User: The binder covers a patch of strands and an adjoining loop on the target, the aromatic-ring-hydroxylating dioxygenase beta subunit from Frankiaceae. It is a nanobody, numbered sequentially rather than by an antibody scheme.

Target: MTAGEVGLADQFAIHMTLARYCHRCDDADFEGLVALFTADAVFTYGNRSAHGSAELLAFFRDTQSRPEQRGKHLTVNEVYEPDGDRGDRVLAASDFVFLRFASGRLVPAIAGRYHDQFVRVDGEWRIARREVLTLEAFG

Starting nanobody: EVQLVESGGGVVQPGGSLRLSCVASRIDLSYYWMAWYRQTPGNQRDWLATIFRDGSATYADSVKGRFTVSRDNAKNTVYLQMNSLRPEDTALYYCRDFFKSYWGQGTLVTVSS

A model of the two together, with the target as the first chain:
């Protein structure tokens, strides 16, 4: 693996994981959502962080359980870069928009960027790190 | 224009040490994951180390235990401390911002007796 490329099959598999994240989060399938992460994954959102499966599950339940907390996640504009020299890690940057109903209208409630590290575990790409950088964080 | 400027390269004897710096302008490194690479003539750039925002890092086997990456977000700078240098470490050393795909111009390290 060179510094410039991630193989096309890996890019597609990671893209599918990103899409499943959106679906599982929106559907409140939090156990399925956590399964997309490594067991020791680190998740950050502003000054909050979750380390490992149990904290991730608690975070998602705290922030997404009630119907008014949920909406539609869209992840787009993915860029993938190799991490390391063994082909077992990929860094990704993507944009996201979270849409929610407010007063009968579908509105973009949050927008920002994900900075992700994916690692290959038993032939599957799982999220080892996700940093959520909201639009307000960039100013 | 975003710029990454490496410095600290030079000539050193085998077994010596150098500390490389990578200073950024027009980008706030505290939001980004950074890496060091090196390149010899005619070859692709070799990954050496990645450093995350929390200061944790990963290393290539060829440098693990000898090189240490660190960051000082207040100075908008990433460092590569290189110890126990060997002739095969002779290369042009680059820092990189993964998510903006910016590269520096490199700093030359020569390890020779």
């Amino acid at each position: 693996m060179t510094a410039g490329e991630v193989g096309l099959a890996d890019q597609f598999a990671i893209h599918m994981t990103l899409a499943r994240y959106c679906h599982r989060c929106d559907d409140a399938d939090f156990e399925g959502l956590v399964a997309l992460f490594t067991a020791d994954a680190v998740f950050t959102y502003g000054n909050r962080s979750a380390h490992g499966s149990a904290e991730l599950l608690a975070f998602f339940r705290d922030t997404q359980s009630r119907p008014e907390q949920r909406g539609k996640h869209l992840t787009v504009n993915e860029v993938y870069e190799p991490d390391g020299d063994r082909g077992d890690r990929v860094l990704a940057a993507s944009d996201f928009v979270f849409l929610r109903f407010a007063s009968g209208r579908l509105v973009p409630a949050i927008a920002g960027r994900y900075h992700d590290q994916f690692v290959r575990v038993d032939g599957e790409w799982r999220i080892a790190r996700r940093e959520v950088l909201t639009l307000e964080a960039f100013g | 224009e975003v710029q990454l400027v490496e410095s600290g390269g030079g000539v050193v004897q085998p077994g010596g040490s150098l500390r490389l710096s990578c200073v950024a302008s027009r980008i706030d490194l505290s939001y980004y994951w950074m890496a060091w690479y090196r390149q010899t003539p005619g070859n692709q750039r070799d990954w050496l180390a990645t450093i995350f925002r929390d200061g944790s890092a990963t290393y290539a086997d060829s440098v693990k235990g000898r090189f240490t990456v660190s960051r000082d977000n207040a100075k908008n700078t990433v460092y590569l401390q290189m110890n126990s240098l060997r002739p095969e470490d002779t290369a042009l050393y680059y820092c990189r911002d993964f998510f903006k795909s910016y590269w520096g111009q490199g700093t030359l390290v020569t390890v020779s007796s």

What is that patch like?

Advisor: The target's L91, A93 and H115 offer a surface for nonpolar contact, bordered by charged E81, D83, R129 and E131. All structures here are computed, and every verdict on binding comes from a prediction of the interface, not a measurement. Each variant is compared with the working design, the best so far.

User: What does R96Y+F98V+F99S do in CDR3? Binder R96 forms a salt bridge with target E81, F98 lies against target E81 and L91, and F99 covers target L91, A92, A93 and H115.

Advisor: Predicted binding is much weaker, and the nanobody cannot be placed reliably. Removing neighboring rings may hollow out the interface, but the replacements cannot be judged separately.

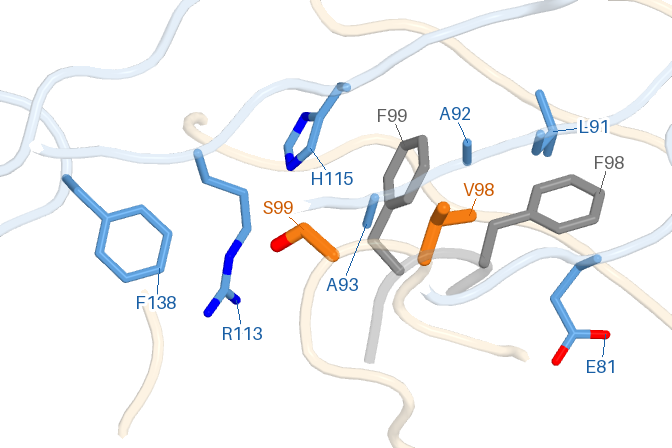
Binder F99S and F98V near target E81, L91 and H115, with old side chains gray, new ones orange and target residues blue. These views use one predicted model apiece and draw its polar contacts as dashes; the description keeps to bonds found in a majority of the models.

User: And Y31Q+R53Y+F99N? Besides F99, this changes binder Y31 in CDR1, hydrogen-bonded to the backbone of target A137, and R53 in CDR2, salt-bridged to target E131.

Advisor: It ranks far lower, with no dependable binding geometry. Losing the charge pair or either ring could be responsible.

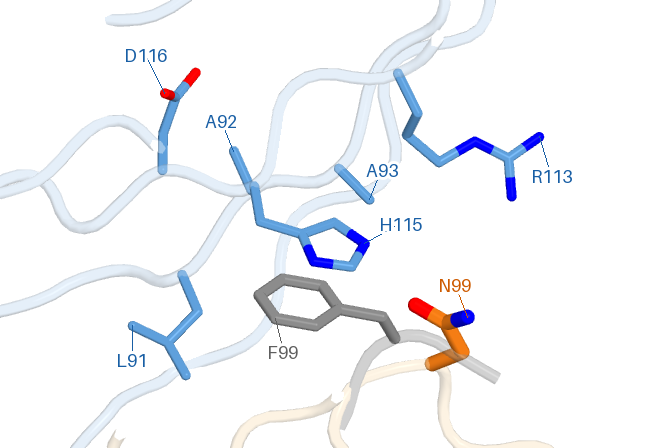
Binder F99N near target L91, A93 and H115, with the variant laid onto the earlier design's pose.

User: What about F99N alone, putting an amide where the ring meets target L91, A92, A93 and H115?

Advisor: Predicted affinity falls. Binder N99 only grazes target A93, although binder F98 picks up target A92, A93 and H115. A small polar group probably suits this largely nonpolar spot poorly. The starting design stays.

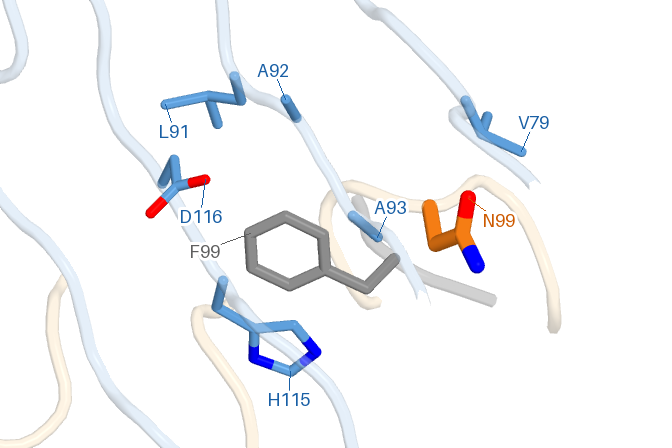
Binder F99N beside target L91, A92, A93 and H115.

User: How does Y31I+Y32H+F52T fare? Binder Y31 bonds to target A137, Y32 rests on target H115, and F52 in CDR2 leans on target R129.

Advisor: The combination is expected to hurt badly, and no trustworthy complex emerges. All these side chains shrink, which may leave too little surface against the target.

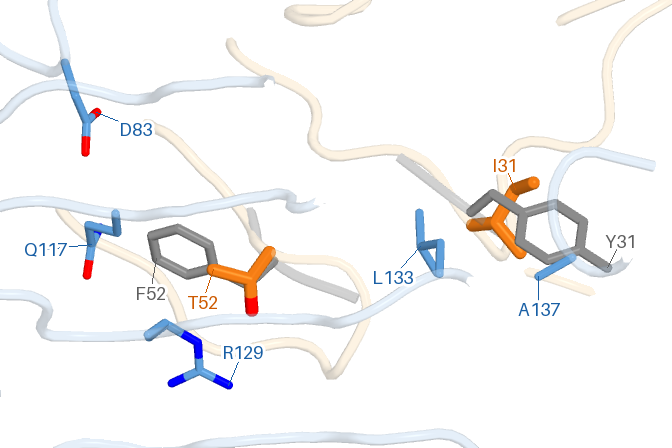
Binder F52T and Y31I with target D83, Q117, R129 and A137.

User: Suppose the ring over target L91, A92, A93 and H115 becomes aliphatic, with F99L?

Advisor: Predicted binding is essentially unchanged, and the starting design is kept. Binder L99 holds on to target A93, while binder F98 reaches target H115. Compared with asparagine, leucine suggests that nonpolar bulk matters more here than aromaticity.

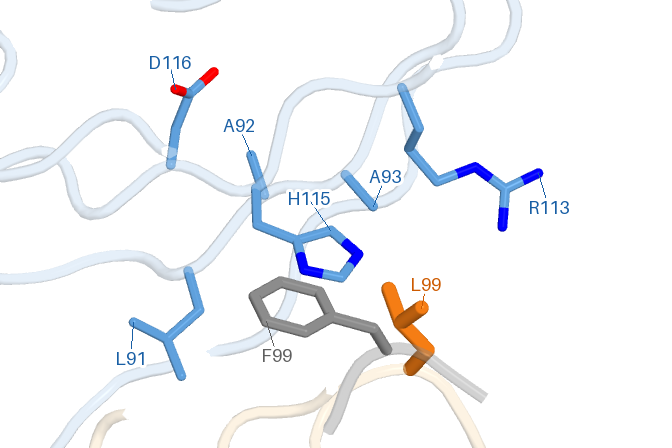
Binder F99L beside target L91, A93 and H115.

User: What happens with R53K+F98H+F99G? Binder R53 pairs with target E131, and both phenylalanines touch target L91.

Advisor: Predicted affinity falls steeply, leaving the nanobody's position uncertain. Lysine keeps the charge, so I suspect the loss of nonpolar bulk in CDR3, though that is not isolated.

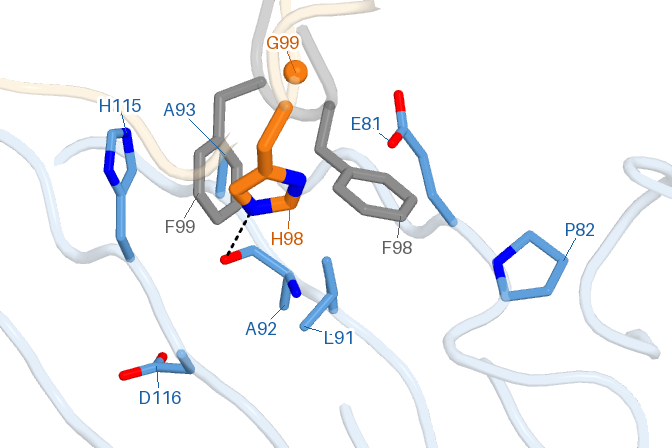
Binder F98H and F99G near target E81, L91, A93 and H115.

User: And Y32F+F52Y+T58N? Binder Y32 sits on target H115, F52 on target R129, and T58 in CDR2 just brushes target R89.

Advisor: This variant ranks higher and becomes the working design. Binder F32 keeps the contact with target H115, and N58 settles against target R89. Binder Y52 still meets target R129, but also lies against target D83 and Q117 and hydrogen-bonds to both. A ring tipped with a hydroxyl plausibly suits that polar patch, although the credit belongs to the set.

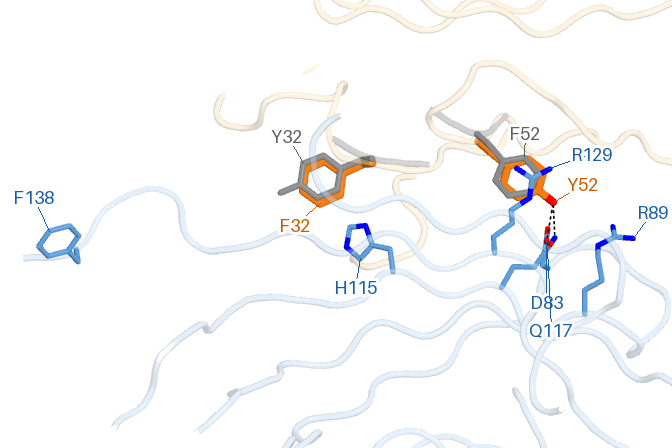
Binder F52Y and Y32F with target D83, H115, Q117 and R129.

User: From there, what about Y31Q+T50I+R96K? Binder Y31 now makes a backbone hydrogen bond with target H115, T50 in CDR2 hydrogen-bonds to target D83, and R96 pairs with target E81.

Advisor: Predicted binding is far weaker. Binder K96 keeps the salt bridge, but Q31 only skims target H115 and A137, and I50 hardly reaches target D83 and L91. Framework W47 of the binder also loses target D85. Isoleucine cannot replace threonine's hydrogen bond, which may be part of the cost.

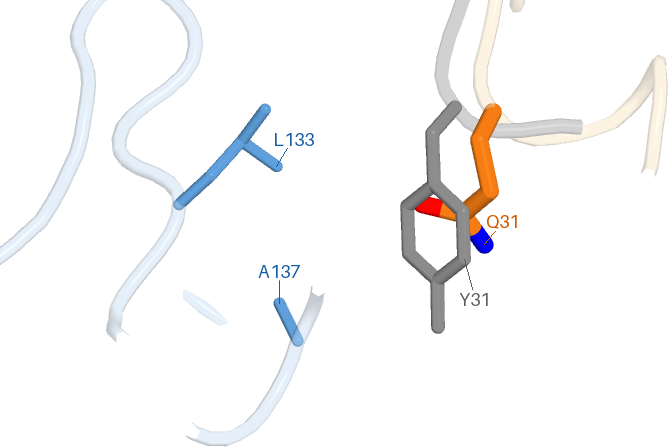
Binder Y31Q near target L133 and A137.

User: What does Y31F do by itself, at the residue with that backbone bond to target H115?

Advisor: It ranks about level, so tyrosine stays. Binder F31 rests against target A137, without the hydrogen bond. The hydroxyl appears dispensable at this position.

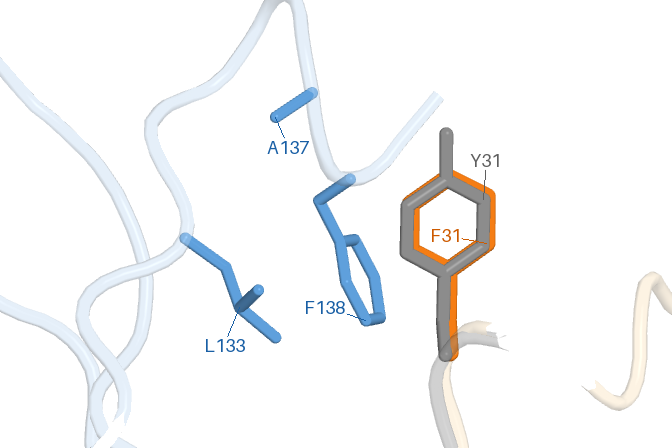
Binder Y31F beside target L133, A137 and F138.

User: How about F32R+Y52K+F98Y? Binder F32 contacts target H115, Y52 spans target D83, Q117 and R129, and F98 touches target L91.

Advisor: Predicted affinity drops sharply, and the model finds no convincing placement. Flexible cations may be poor substitutes for rings here, especially a lysine near target R129.

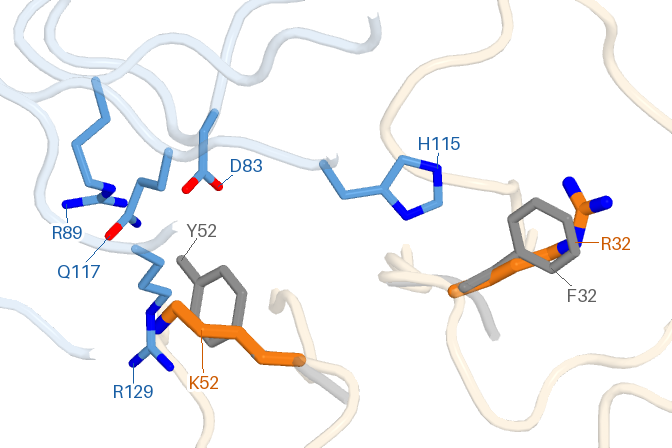
Binder Y52K and F32R near target D83, H115 and R129, with the variant laid onto the earlier design's pose.

User: Does D54E change anything? Binder D54 in CDR2 forms a salt bridge with target R129.

Advisor: There is little predicted difference, and aspartate is retained. Binder E54 preserves the bridge, and binder Y31 gains contact with target A137. The longer acid also approaches the like charge of target E131, perhaps cancelling any benefit.

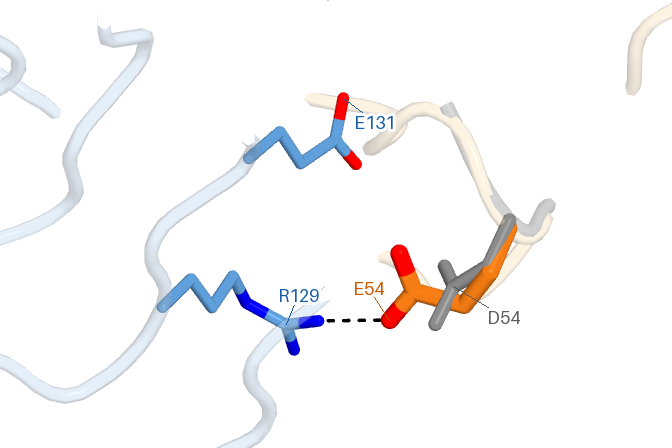
Binder D54E with target R129 and E131.

User: And R96Y alone, replacing the binder's salt-bridge partner for target E81?

Advisor: Predicted binding is stronger, and the replacement joins the working design. Binder Y96 hydrogen-bonds to target E81 and lays its ring against it, while binder T50 adds close contact with target D83. An exposed salt bridge often contributes little in water, so a polar bond with extra buried surface may be worth more. The earlier variant containing R96Y therefore probably suffered from F98V, F99S or both.

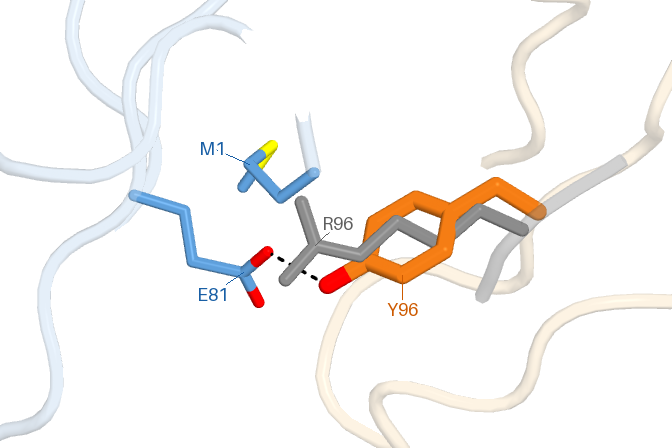
Binder R96Y with target M1 and E81.

User: What about F99V, where the binder's ring now covers target L91, A93 and H115?

Advisor: It is expected to hurt. Binder V99 retains target A93 and H115 but misses L91, and binder Y52 fits less closely against target D83. Leucine was tolerated in the starting design, so valine may be too short, though contacts alone do not explain the difference.

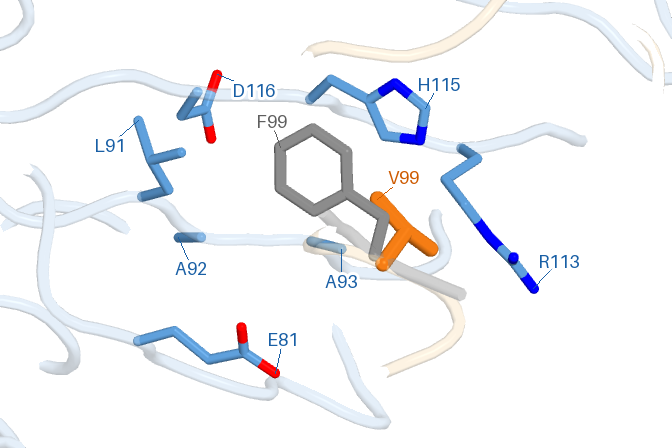
Binder F99V beside target L91, A93 and H115.

User: How does the all-aromatic Y52W+Y96F+F99Y do? Binder Y52 hydrogen-bonds to target D83 and Q117, Y96 does so to target E81, and F99 lies on target L91, A93 and H115.

Advisor: It ranks much lower, without a credible docked structure. Hydroxyls disappear from polar sites and one appears at a largely nonpolar site, so keeping rings may not be enough.

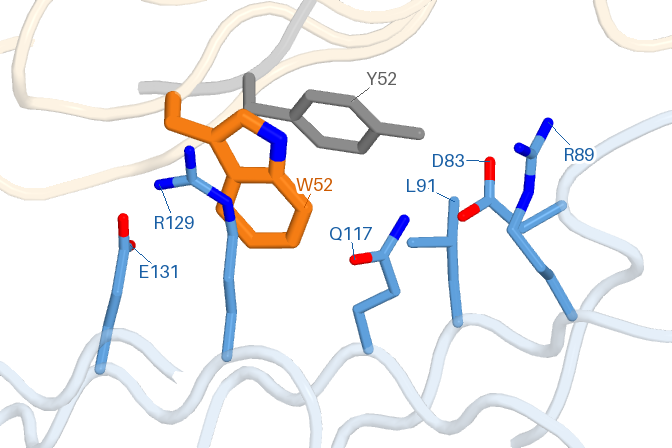
Binder Y52W among target D83, Q117 and R129.

User: And Y31N+T50K+Y96T? Binder Y31 touches target A137 and bonds to its backbone, while T50 and Y96 hydrogen-bond to target D83 and E81, respectively.

Advisor: Predicted affinity falls a long way, and the arrangement is unresolved. Lysine could in principle pair with target D83, but it may not fit, and the shorter replacements give up ring contacts.

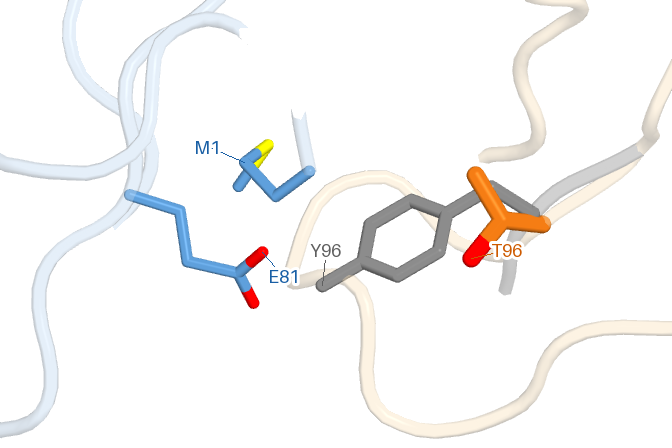
Binder Y96T near target M1 and E81, with the variant laid onto the earlier design's pose.

User: What of W33L+F98S+F99Y? Binder W33 in CDR1 touches target L91, H115, D116, Q117 and R129, and hydrogen-bonds to target E131. Binder F98 and F99 share target L91.

Advisor: These are expected to hurt greatly, and no reliable complex results. Leucine has neither tryptophan's breadth nor its hydrogen-bond donor, a likely contributor alongside the CDR3 replacements.

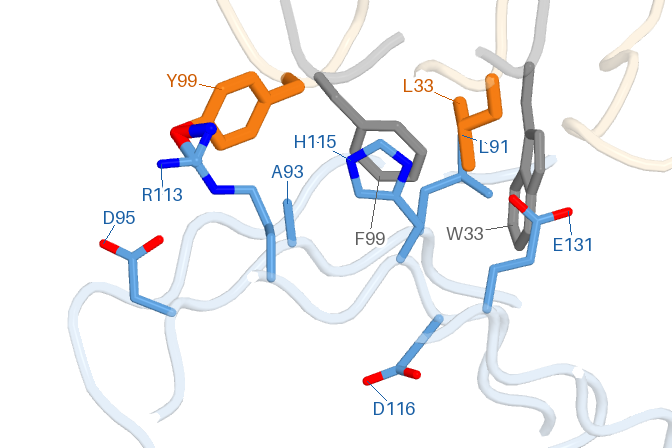
Binder W33L and F99Y with target L91, H115 and E131.

User: And F32I+Y52H+F99Y? Binder F32 and F99 both meet target H115, while Y52 bonds to target D83 and Q117.

Advisor: Predicted binding is much weaker, with the pose left in doubt. Histidine may lack tyrosine's reach. Every variant containing F99Y ranks far lower, but it never appears alone, so its role is unclear.

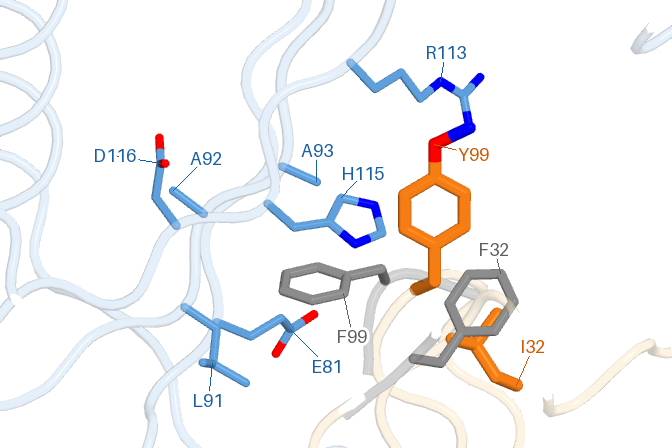
Binder F99Y and F32I near target L91, A93 and H115.

User: Which design comes out best, and what does this target want?

Advisor: The best carries Y32F+F52Y+T58N+R96Y. It ranks far higher than the start, and its interface is confidently predicted.

Final nanobody: EVQLVESGGGVVQPGGSLRLSCVASRIDLSYFWMAWYRQTPGNQRDWLATIYRDGSANYADSVKGRFTVSRDNAKNTVYLQMNSLRPEDTALYYCYDFFKSYWGQGTLVTVSS

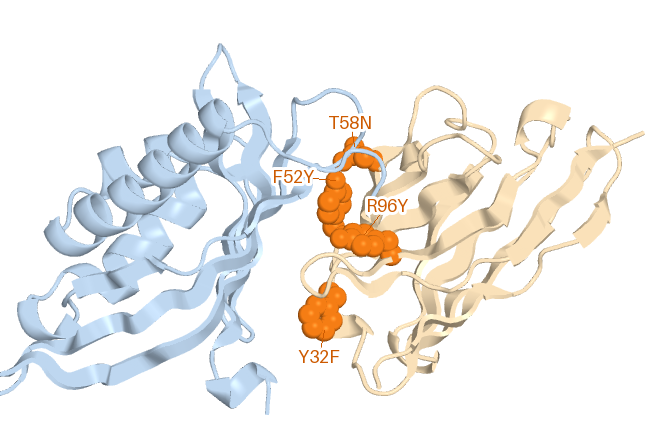
The whole final complex, with the target pale blue, the binder pale orange and side chains that differ from the start as orange spheres.

The predictions favor a nonpolar center, with binder W33, F98 and F99 around target L91, and F32 on target H115. Binder position 99 prefers a large hydrophobic residue, phenylalanine or leucine, over asparagine or valine. The evidence for W33 and F98 comes only from contacts and combined replacements.

At the polar border, they favor tyrosine at binder 96 for target E81 and, as part of a set, at binder 52 for target D83 and Q117. The best design also keeps binder T50 bonded to target D83, N58 against target R89, and salt bridges from binder R53, D54 and D61 to target E131, R129 and R86, respectively. Binder 31 accepts tyrosine or phenylalanine, and binder 54 either acid.

The predictions argue against a short or small polar side chain at binder 99, and against disturbing several of the interface's rings and hydrogen bonds at once.